The target is the PRD domain of the anthrax toxin expression trans-acting positive regulator from Bacillus anthracis.

Target sequence: PFPYINKQNITDLINKMEKILNVQMYTYSKHKLCVLFAITISRLLSGNTIDNVSGLILVNKNDDHYKTVASITSELQNSFGVTLHETEISFLALALLLSLGNSITT

Starting antibody Fv, numbered sequentially along each chain: VH: QVQLVQSGAEVKKPGASVKVSCKASGYDFTSGFINWMRQAPGQGLEWMGWIILYYGTTTYADKFQGRVTFTLDTSISTAYMELSRLRSDDTAVYYCARLPTFPPRPDDGKWGQGTLVTVSS VL: DVVMTQSPLSLPVTLGQPASISCRSSQSLLSLGGISFLHWYLQKPGQSPQLLIYLVSNRYWGVPDRFSGSGSGTDFTLKISRVEAEDVGVYYCMQNLNGIRTFGQGTKLEIK

Co-folded model of the target and the binder:
């Protein structure tokens, strides 16, 4: 669905985030997170940003997931030629949180 | 097997600084966060902050902002906590620990053995 | 900061009997993903704390199934179905919603 976006680069970023948080996602959850990252990258490459949306910070900047996404932002930007602002980092952090939540076994 | 081994007990005077080390073994030192806590004699646990091992990014609890510094020496898999301008009420056992957010790996949830820091005149 | 309030602070229990420890947060620990960021630790006498329960109800490796956690929002409970001598120590709840960790005051469980 995103032929111009190298899925291995996204997978590598996701593996790095797992390492930073010291967690392991189910394979299906990682795949869904990969797709969400690809959608975001595609949107940014098309100039369709959500930055500067007033008050829309879905995941707190001190939150572990926000800090994790923020820590790989430079690599993401360089790898795909995009710029991420706080609102986009917040959305990716929510995606990460939800993917980890779906990996919790009962 | 995963271990966090802390430096030995210290006796300090008010106004001095203390630097506690936390040496990790048995896992990849770039994985996870190291959290720092303290426990005054007969009291509960108090969180001081954490450091991301991969990048060295820190978050400090408000109470300690400006007095505490977390650092890493990745060549020897060691995290450090330095607390400055010590007061007698800083007397406590200081712990390094991994505090999981989501399903922990077997190497999560480990705490160091604690380091007693005594601050007295 | 989120304040965590435990009750009781002291819990004498007869061996083999159930025990229940309450933890209340000053604000909801429920994330947008429907997960409450509440954990339980045990500090046995003379030892470092150890993880018992993560994310309300999930037992950590090696934790016996007589330990269970429940709750949501602001009210959480740790239960021990049958207290054993090795369960003596101080129990802490801890929250990490929004990255800042805070612990409850602790509940000292002892055999009477």

Nothing here was measured; all structures and outcomes are computed predictions.

The first mutant carries light-chain L32N, and the predicted verdict is a roughly equivalent binder. In CDR-L1, Leu32 rests against target Leu58 and Leu94. Asparagine gives up that hydrophobic contact but hydrogen-bonds to the Leu58 backbone, plausibly an even trade. The starting design remains the current lead.

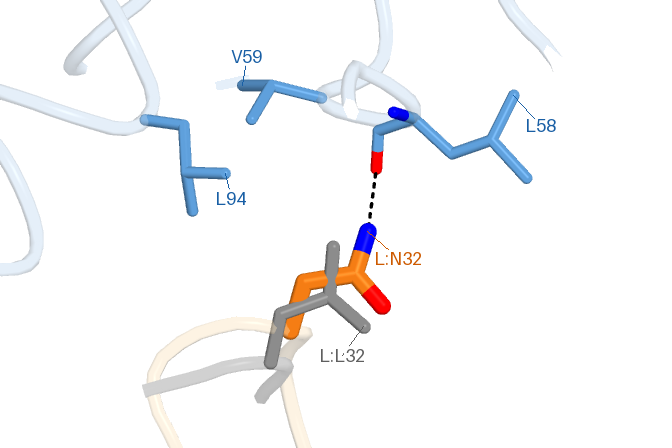
Light-chain L32N, with the old side chain gray, the new one orange, and target Leu58, Val59 and Leu94 blue. Each close-up shows one of several predicted models, with close polar atoms joined by dashes; the text follows the consensus of the predictions, so the two can differ.

With heavy-chain P103T, predicted affinity improves over the current lead. The CDR-H3 proline lies against target Ile104, whereas threonine only grazes Asn22, Val23 and Ile104. Neighboring heavy-chain Phe102 gains contact with target Gly101, so removing the rigid proline may let the loop settle better. The swap is carried forward.

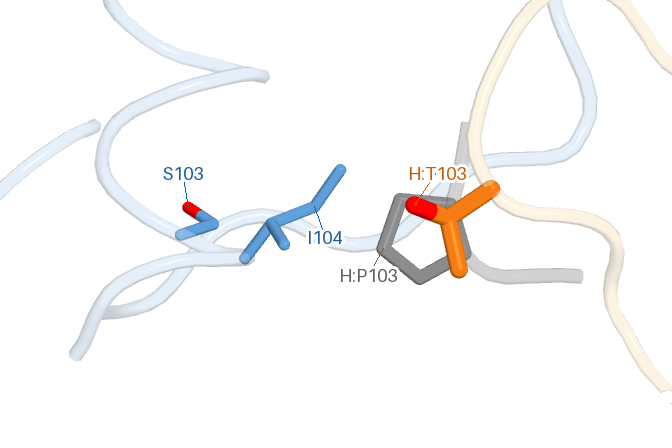
Heavy-chain P103T beside target Ser103 and Ile104.

The mutant combining heavy-chain W50Y and D108L about matches the current lead in modelled affinity. Position 50 in CDR-H2 loosens its contact with target Lys67, and position 108 in CDR-H3 loses its hydrogen bond to target Asn22. New hydrogen bonds to those residues, from heavy-chain Thr59 and Ser31 respectively, may compensate. Neither swap is kept.

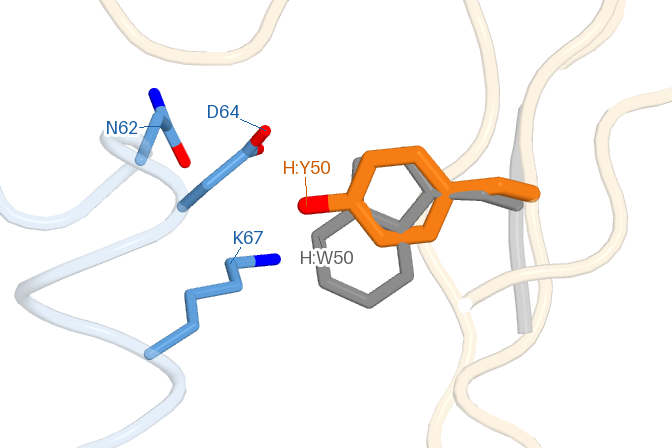
Heavy-chain W50Y with target Asn62, Asp64 and Lys67.

For heavy-chain Y55F with R105G, the computed verdict is an impaired binder. Phe55 in CDR-H2 still meets target Ile20 and Ser71 but no longer Ile72, while glycine removes the CDR-H3 side chain that lay along target Asn22. Either loss, or the flexibility glycine adds, could be responsible.

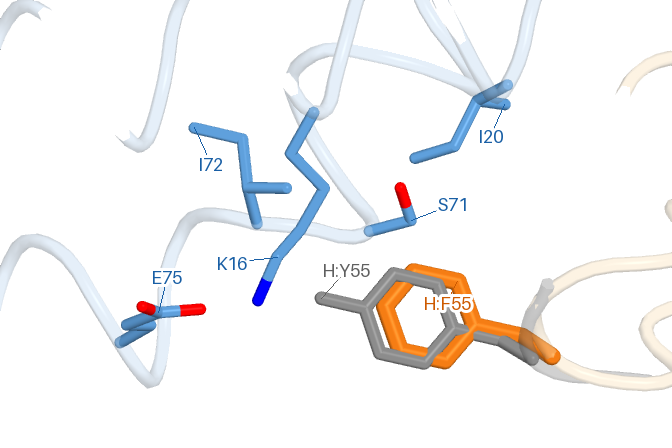
Heavy-chain Y55F near target Ile20, Ser71, Ile72 and Glu75.

With heavy-chain F102I and light-chain N98H, predicted affinity falls far below the current lead's. The Phe102 ring spans target Leu97, Leu100, Gly101 and Ile104; the smaller isoleucine retains only Leu100 and Ile104. His98 in CDR-L3 stays against target Asn60 and adds a backbone hydrogen bond with Asp63, but light-chain Phe37 leaves target His65. Reduced packing may matter in this combination, though neither swap can be blamed alone.

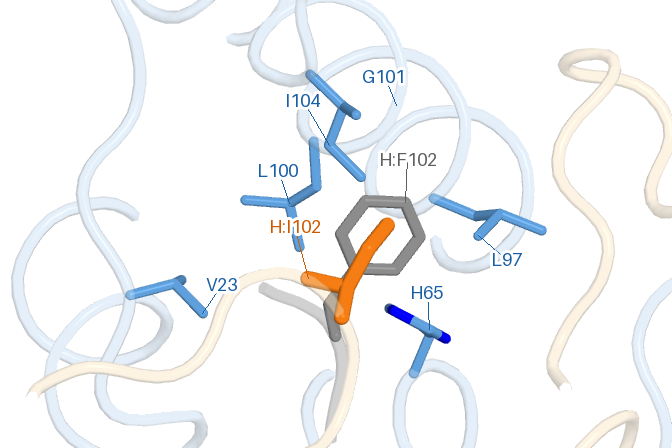
Heavy-chain F102I among target Leu97, Leu100, Gly101 and Ile104.

The mutant bearing light-chain L32F and I35Y is expected to bind about as well as the current lead. Within CDR-L1, Phe32 covers target Leu58 and Leu94 as leucine did, and Tyr35 firms up a marginal contact with target Gly101. The rings appear to fit without adding much, and they are not kept.

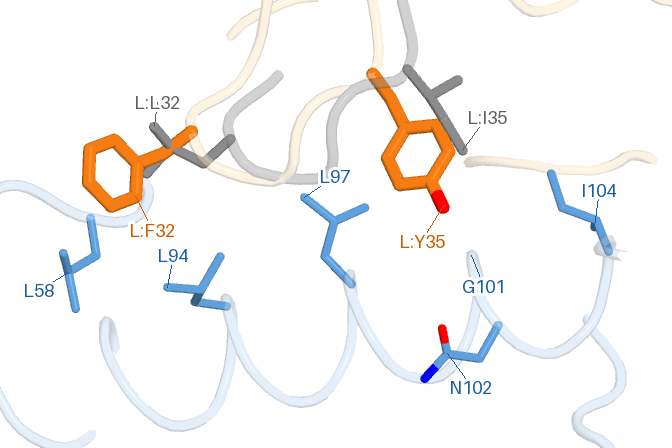
Light-chain L32F and I35Y with target Leu58, Leu94 and Gly101.

For heavy-chain F33N, the predicted verdict is a weaker binder. Phe33 in CDR-H1 sits against target Ile20, Leu21 and Asp64, whereas asparagine makes no lasting contact. The backbone hydrogen bond between heavy-chain Gly32 and target Ile20 also disappears. The ring probably both covers a hydrophobic patch and steadies the adjacent backbone.

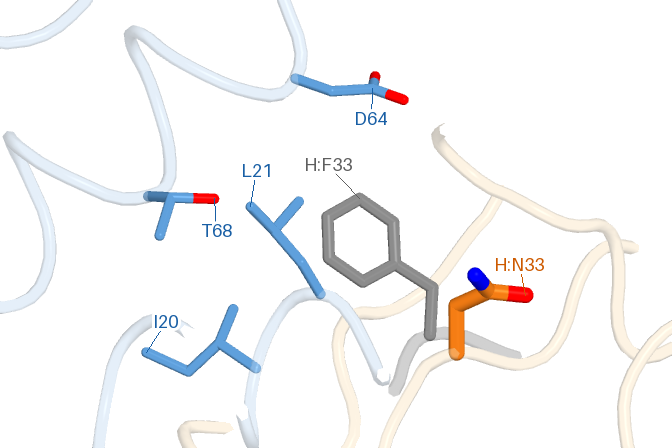
Heavy-chain F33N facing target Ile20, Leu21, Asp64 and Thr68.

With heavy-chain R98H, computed affinity is essentially retained. Arg98, at the base of CDR-H3, only brushes target Asn22, and histidine has no persistent contact. Such a peripheral side chain apparently has little to lose, and the current lead stands.

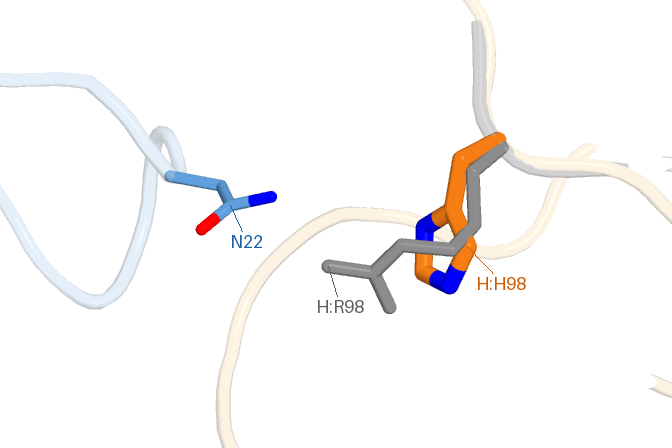
Heavy-chain R98H near target Asn22.

The mutant with heavy-chain G32N, T101I, F102I and D108N has sharply decreased predicted affinity. In the current lead, Gly32 pairs its backbone with target Lys19 and Ile20, Thr101 hydrogen-bonds to the target Leu21 backbone, Phe102 covers the patch around target Leu100, and Asp108 bonds to target Asn22. The mutant cannot be placed reliably on the target, so there are no new contacts to explain the loss.

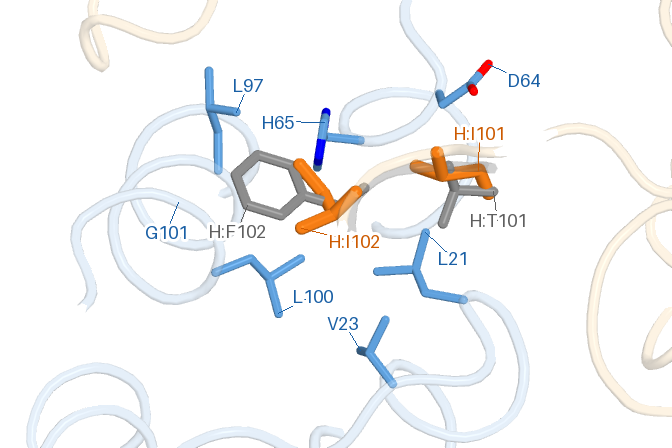
Heavy-chain F102I and T101I with target Leu21, Asp64, His65 and Leu100.

For heavy-chain T101I, R105N and D108N with light-chain N96R, the modelled verdict is a greatly impaired binder. Both new asparagines hydrogen-bond to target Asn22, and Arg96 in CDR-L3 forms a salt bridge with target Asp64. Ile101 still touches target Leu21 but, lacking a hydroxyl, loses the bond to its backbone. Leaving that backbone group unpaired is a plausible cost, although this mutant does not isolate it.

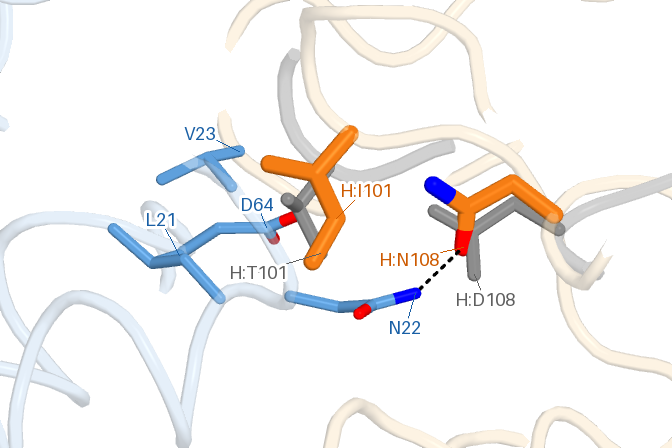
Heavy-chain T101I and D108N beside target Leu21, Asn22, Val23 and Asp64.

With heavy-chain L53P, T101N, F102G and D108A, predicted affinity is greatly diminished. Position 53 in CDR-H2 stays off the target. Asn101 hydrogen-bonds to target Asp64 instead of the Leu21 backbone, Gly102 vacates the patch around target Leu100, and Ala108 loses the bond to target Asn22. CDR-H3 thus sheds polar and hydrophobic contacts together, which likely accounts for the drop.

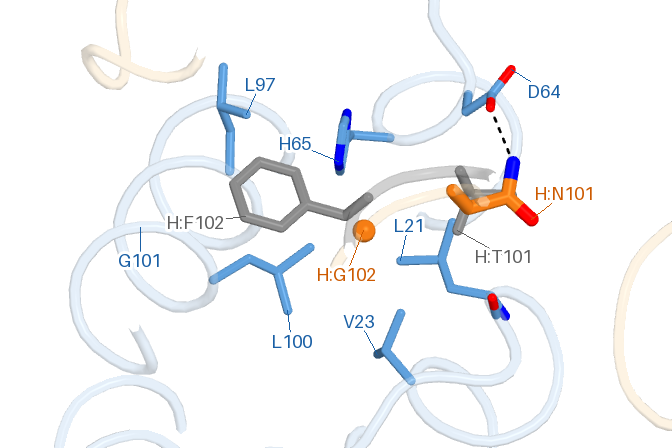
Heavy-chain T101N and F102G with target Leu21, Asp64, Leu97 and Leu100.

The mutant joining heavy-chain T30Y and R105L to light-chain F37L and L55M has much lower computed affinity. Leu105 spreads along target Asn22, Val23 and Gln24, and Met55 reaches target Ile104. However, Tyr30 loses threonine's hydrogen bond to target Lys19, and Leu37 misses target His65 and Leu97, which the phenylalanine covered. The new contacts seem unable to repay those losses.

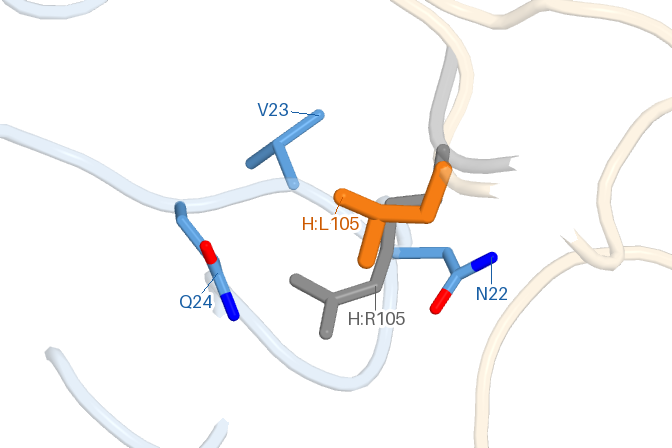
Heavy-chain R105L alongside target Asn22, Val23 and Gln24.

For heavy-chain Y54D with Y55T, the predicted verdict is a severely impaired binder. Together these CDR-H2 tyrosines cover target Lys16, Lys19, Ile20, Ser71 and Ile72. Short polar side chains presumably cannot replace that broad surface, even with an aspartate offered to the lysines. The mutant's placement is too uncertain for its contacts to be interpreted.

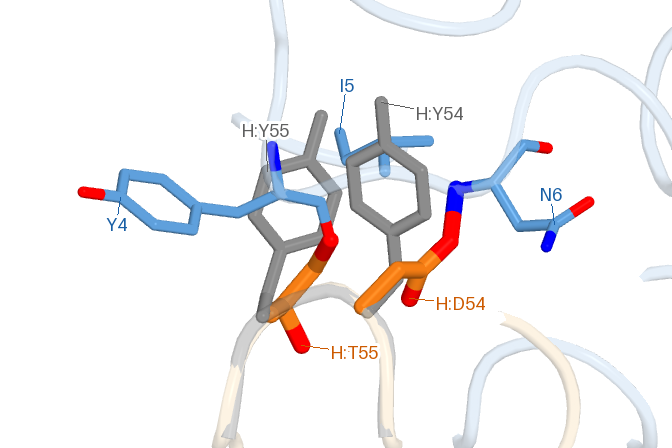
Heavy-chain Y54D and Y55T, with the earlier binder superimposed on the new pose, near target Tyr4, Ile5 and Asn6.

With heavy-chain I52Q and light-chain I35F, modelled affinity improves slightly. Gln52 in CDR-H2 preserves the contact with target Ile20, while Phe35 lies against target Gly101 and Ile104, which isoleucine scarcely reached. Heavy-chain Thr59 also gains a hydrogen bond to target Lys67. The small benefit cannot be assigned to either swap, and both enter the current lead.

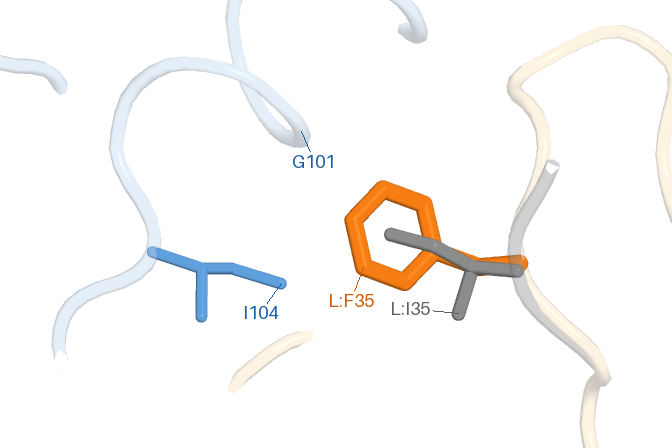
Light-chain I35F beside target Gly101 and Ile104.

The mutant combining heavy-chain L53P and F102I with light-chain N58K and N96R has increased predicted affinity. Pro53 and Lys58, like the residues they replace, stay clear of the target. Ile102 meets target His65 and Leu100, a smaller footprint than the ring's. Arg96 turns a glancing contact into a salt bridge with target Asp64, which also gains a hydrogen bond from heavy-chain Trp50, and heavy-chain Gln52 now bonds to the target Ile20 backbone. These polar gains may outweigh the lost packing. F102I and N96R each appeared in much poorer mutants, so the accompanying residues evidently matter. All four swaps are carried forward.

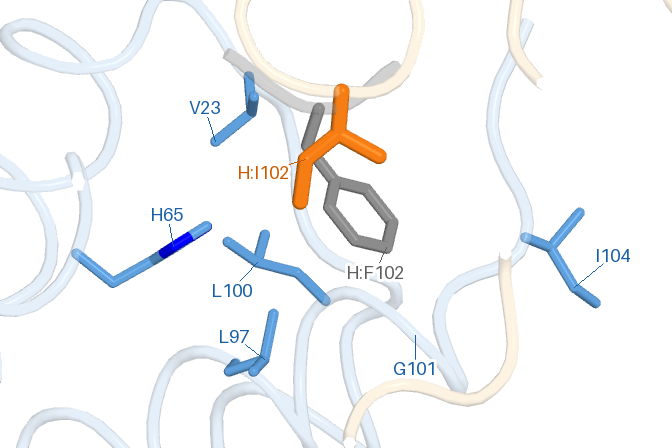
Heavy-chain F102I with target Val23, His65, Leu97 and Leu100.

For heavy-chain Q52I with T59S, the computed verdict is a weaker binder. Restored Ile52 touches target Ile20, but its side chain cannot bond to that backbone, and Ser59 drops the hydrogen bond to target Lys67. Bonds from heavy-chain Trp50, Thr58 and Thr101 also vanish, suggesting an interdependent polar network.

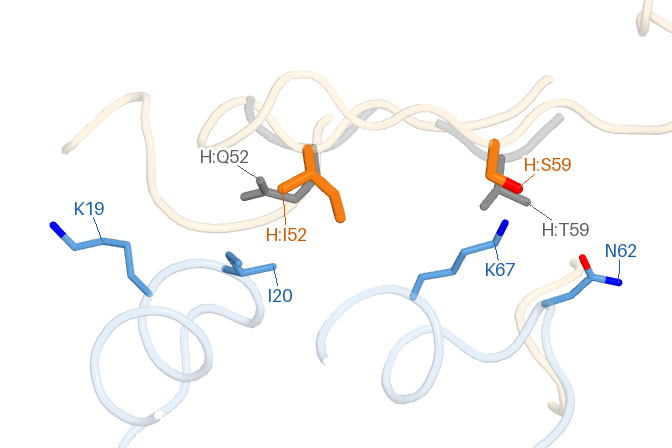
Heavy-chain Q52I and T59S near target Lys19, Ile20, Asn62 and Lys67.

With heavy-chain T103H, predicted affinity stays near that of the current lead. Threonine only skims target Asn22, whereas histidine reaches target Ile104, as the original proline did. Contact with Ile104 from this position seems to be worth little, and threonine is retained.

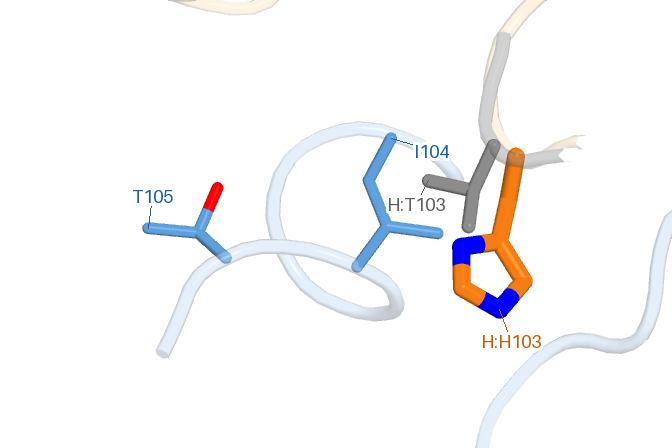
Heavy-chain T103H beside target Ile104 and Thr105.

The mutant carrying heavy-chain Q52L, T57D, T101I and D108N has greatly decreased modelled affinity. Leu52 and Ile101 remain against target Ile20 and Leu21, respectively, but forfeit the hydrogen bonds to their backbones. Asn108 loses the bond to target Asn22, and position 57 stays marginal. Hydrophobic contact alone appears a poor substitute for these polar interactions.

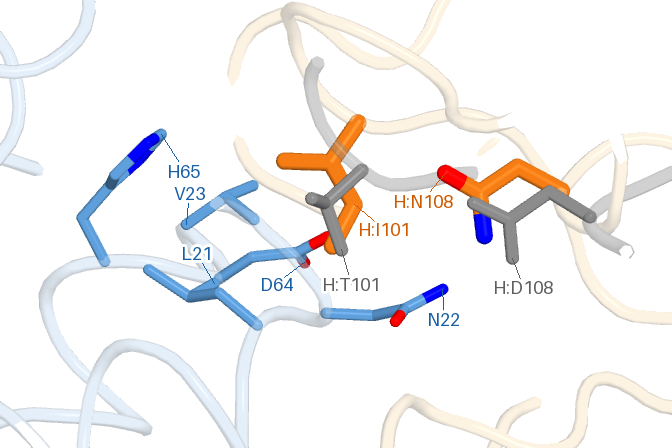
Heavy-chain T101I and D108N with target Leu21, Asn22, Asp64 and His65.

For heavy-chain Y55N, the predicted verdict is an impaired binder. In the current lead, Tyr55 lies across target Ile20, Ser71 and Ile72 and hydrogen-bonds to Glu75. Asparagine offers only a bond to Ser71. This isolated swap suggests that the site rewards tyrosine's reach and aromatic surface.

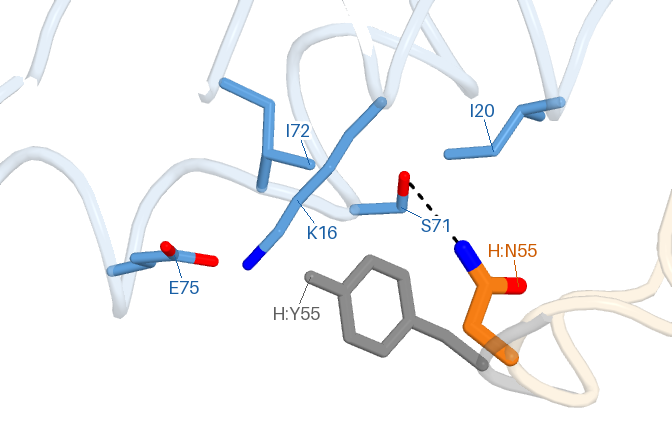
Heavy-chain Y55N among target Ile20, Ser71, Ile72 and Glu75.

The best design overall carries heavy-chain I52Q, L53P, F102I and P103T with light-chain I35F, N58K and N96R. It is predicted to bind far better than the starting antibody, and its interface is modelled with confidence.

Final sequence: VH: QVQLVQSGAEVKKPGASVKVSCKASGYDFTSGFINWMRQAPGQGLEWMGWIQPYYGTTTYADKFQGRVTFTLDTSISTAYMELSRLRSDDTAVYYCARLPTITPRPDDGKWGQGTLVTVSS VL: DVVMTQSPLSLPVTLGQPASISCRSSQSLLSLGGFSFLHWYLQKPGQSPQLLIYLVSKRYWGVPDRFSGSGSGTDFTLKISRVEAEDVGVYYCMQRLNGIRTFGQGTKLEIK

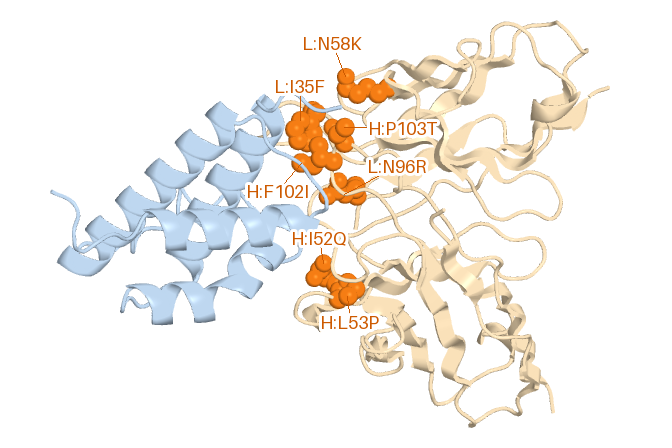
The whole final complex, with the target pale blue, the binder pale orange, and side chains that differ from the start as orange spheres.

The predictions favor aromatic cover around target Ile20, supplied by heavy-chain Phe33, Tyr54 and Tyr55; single swaps support this at positions 33 and 55. They also favor polar side chains that bond to the target backbone at Ile20 and Leu21, as heavy-chain Gln52 and Thr101 do, although that evidence comes from combined swaps. In the best design, target Asp64 pairs with light-chain Arg96 and Arg101 and heavy-chain Trp50, and target Lys67 with heavy-chain Thr59. The surface around target Leu97, Leu100 and Gly101 suits hydrophobic partners, such as light-chain Phe35 and, depending on context, phenylalanine or isoleucine at heavy-chain 102. At heavy-chain 103, threonine is preferred to proline.

The predictions argue against replacing the central rings with short polar residues, exchanging the backbone-bonding side chains for purely hydrophobic ones, or stripping several CDR-H3 contacts at once.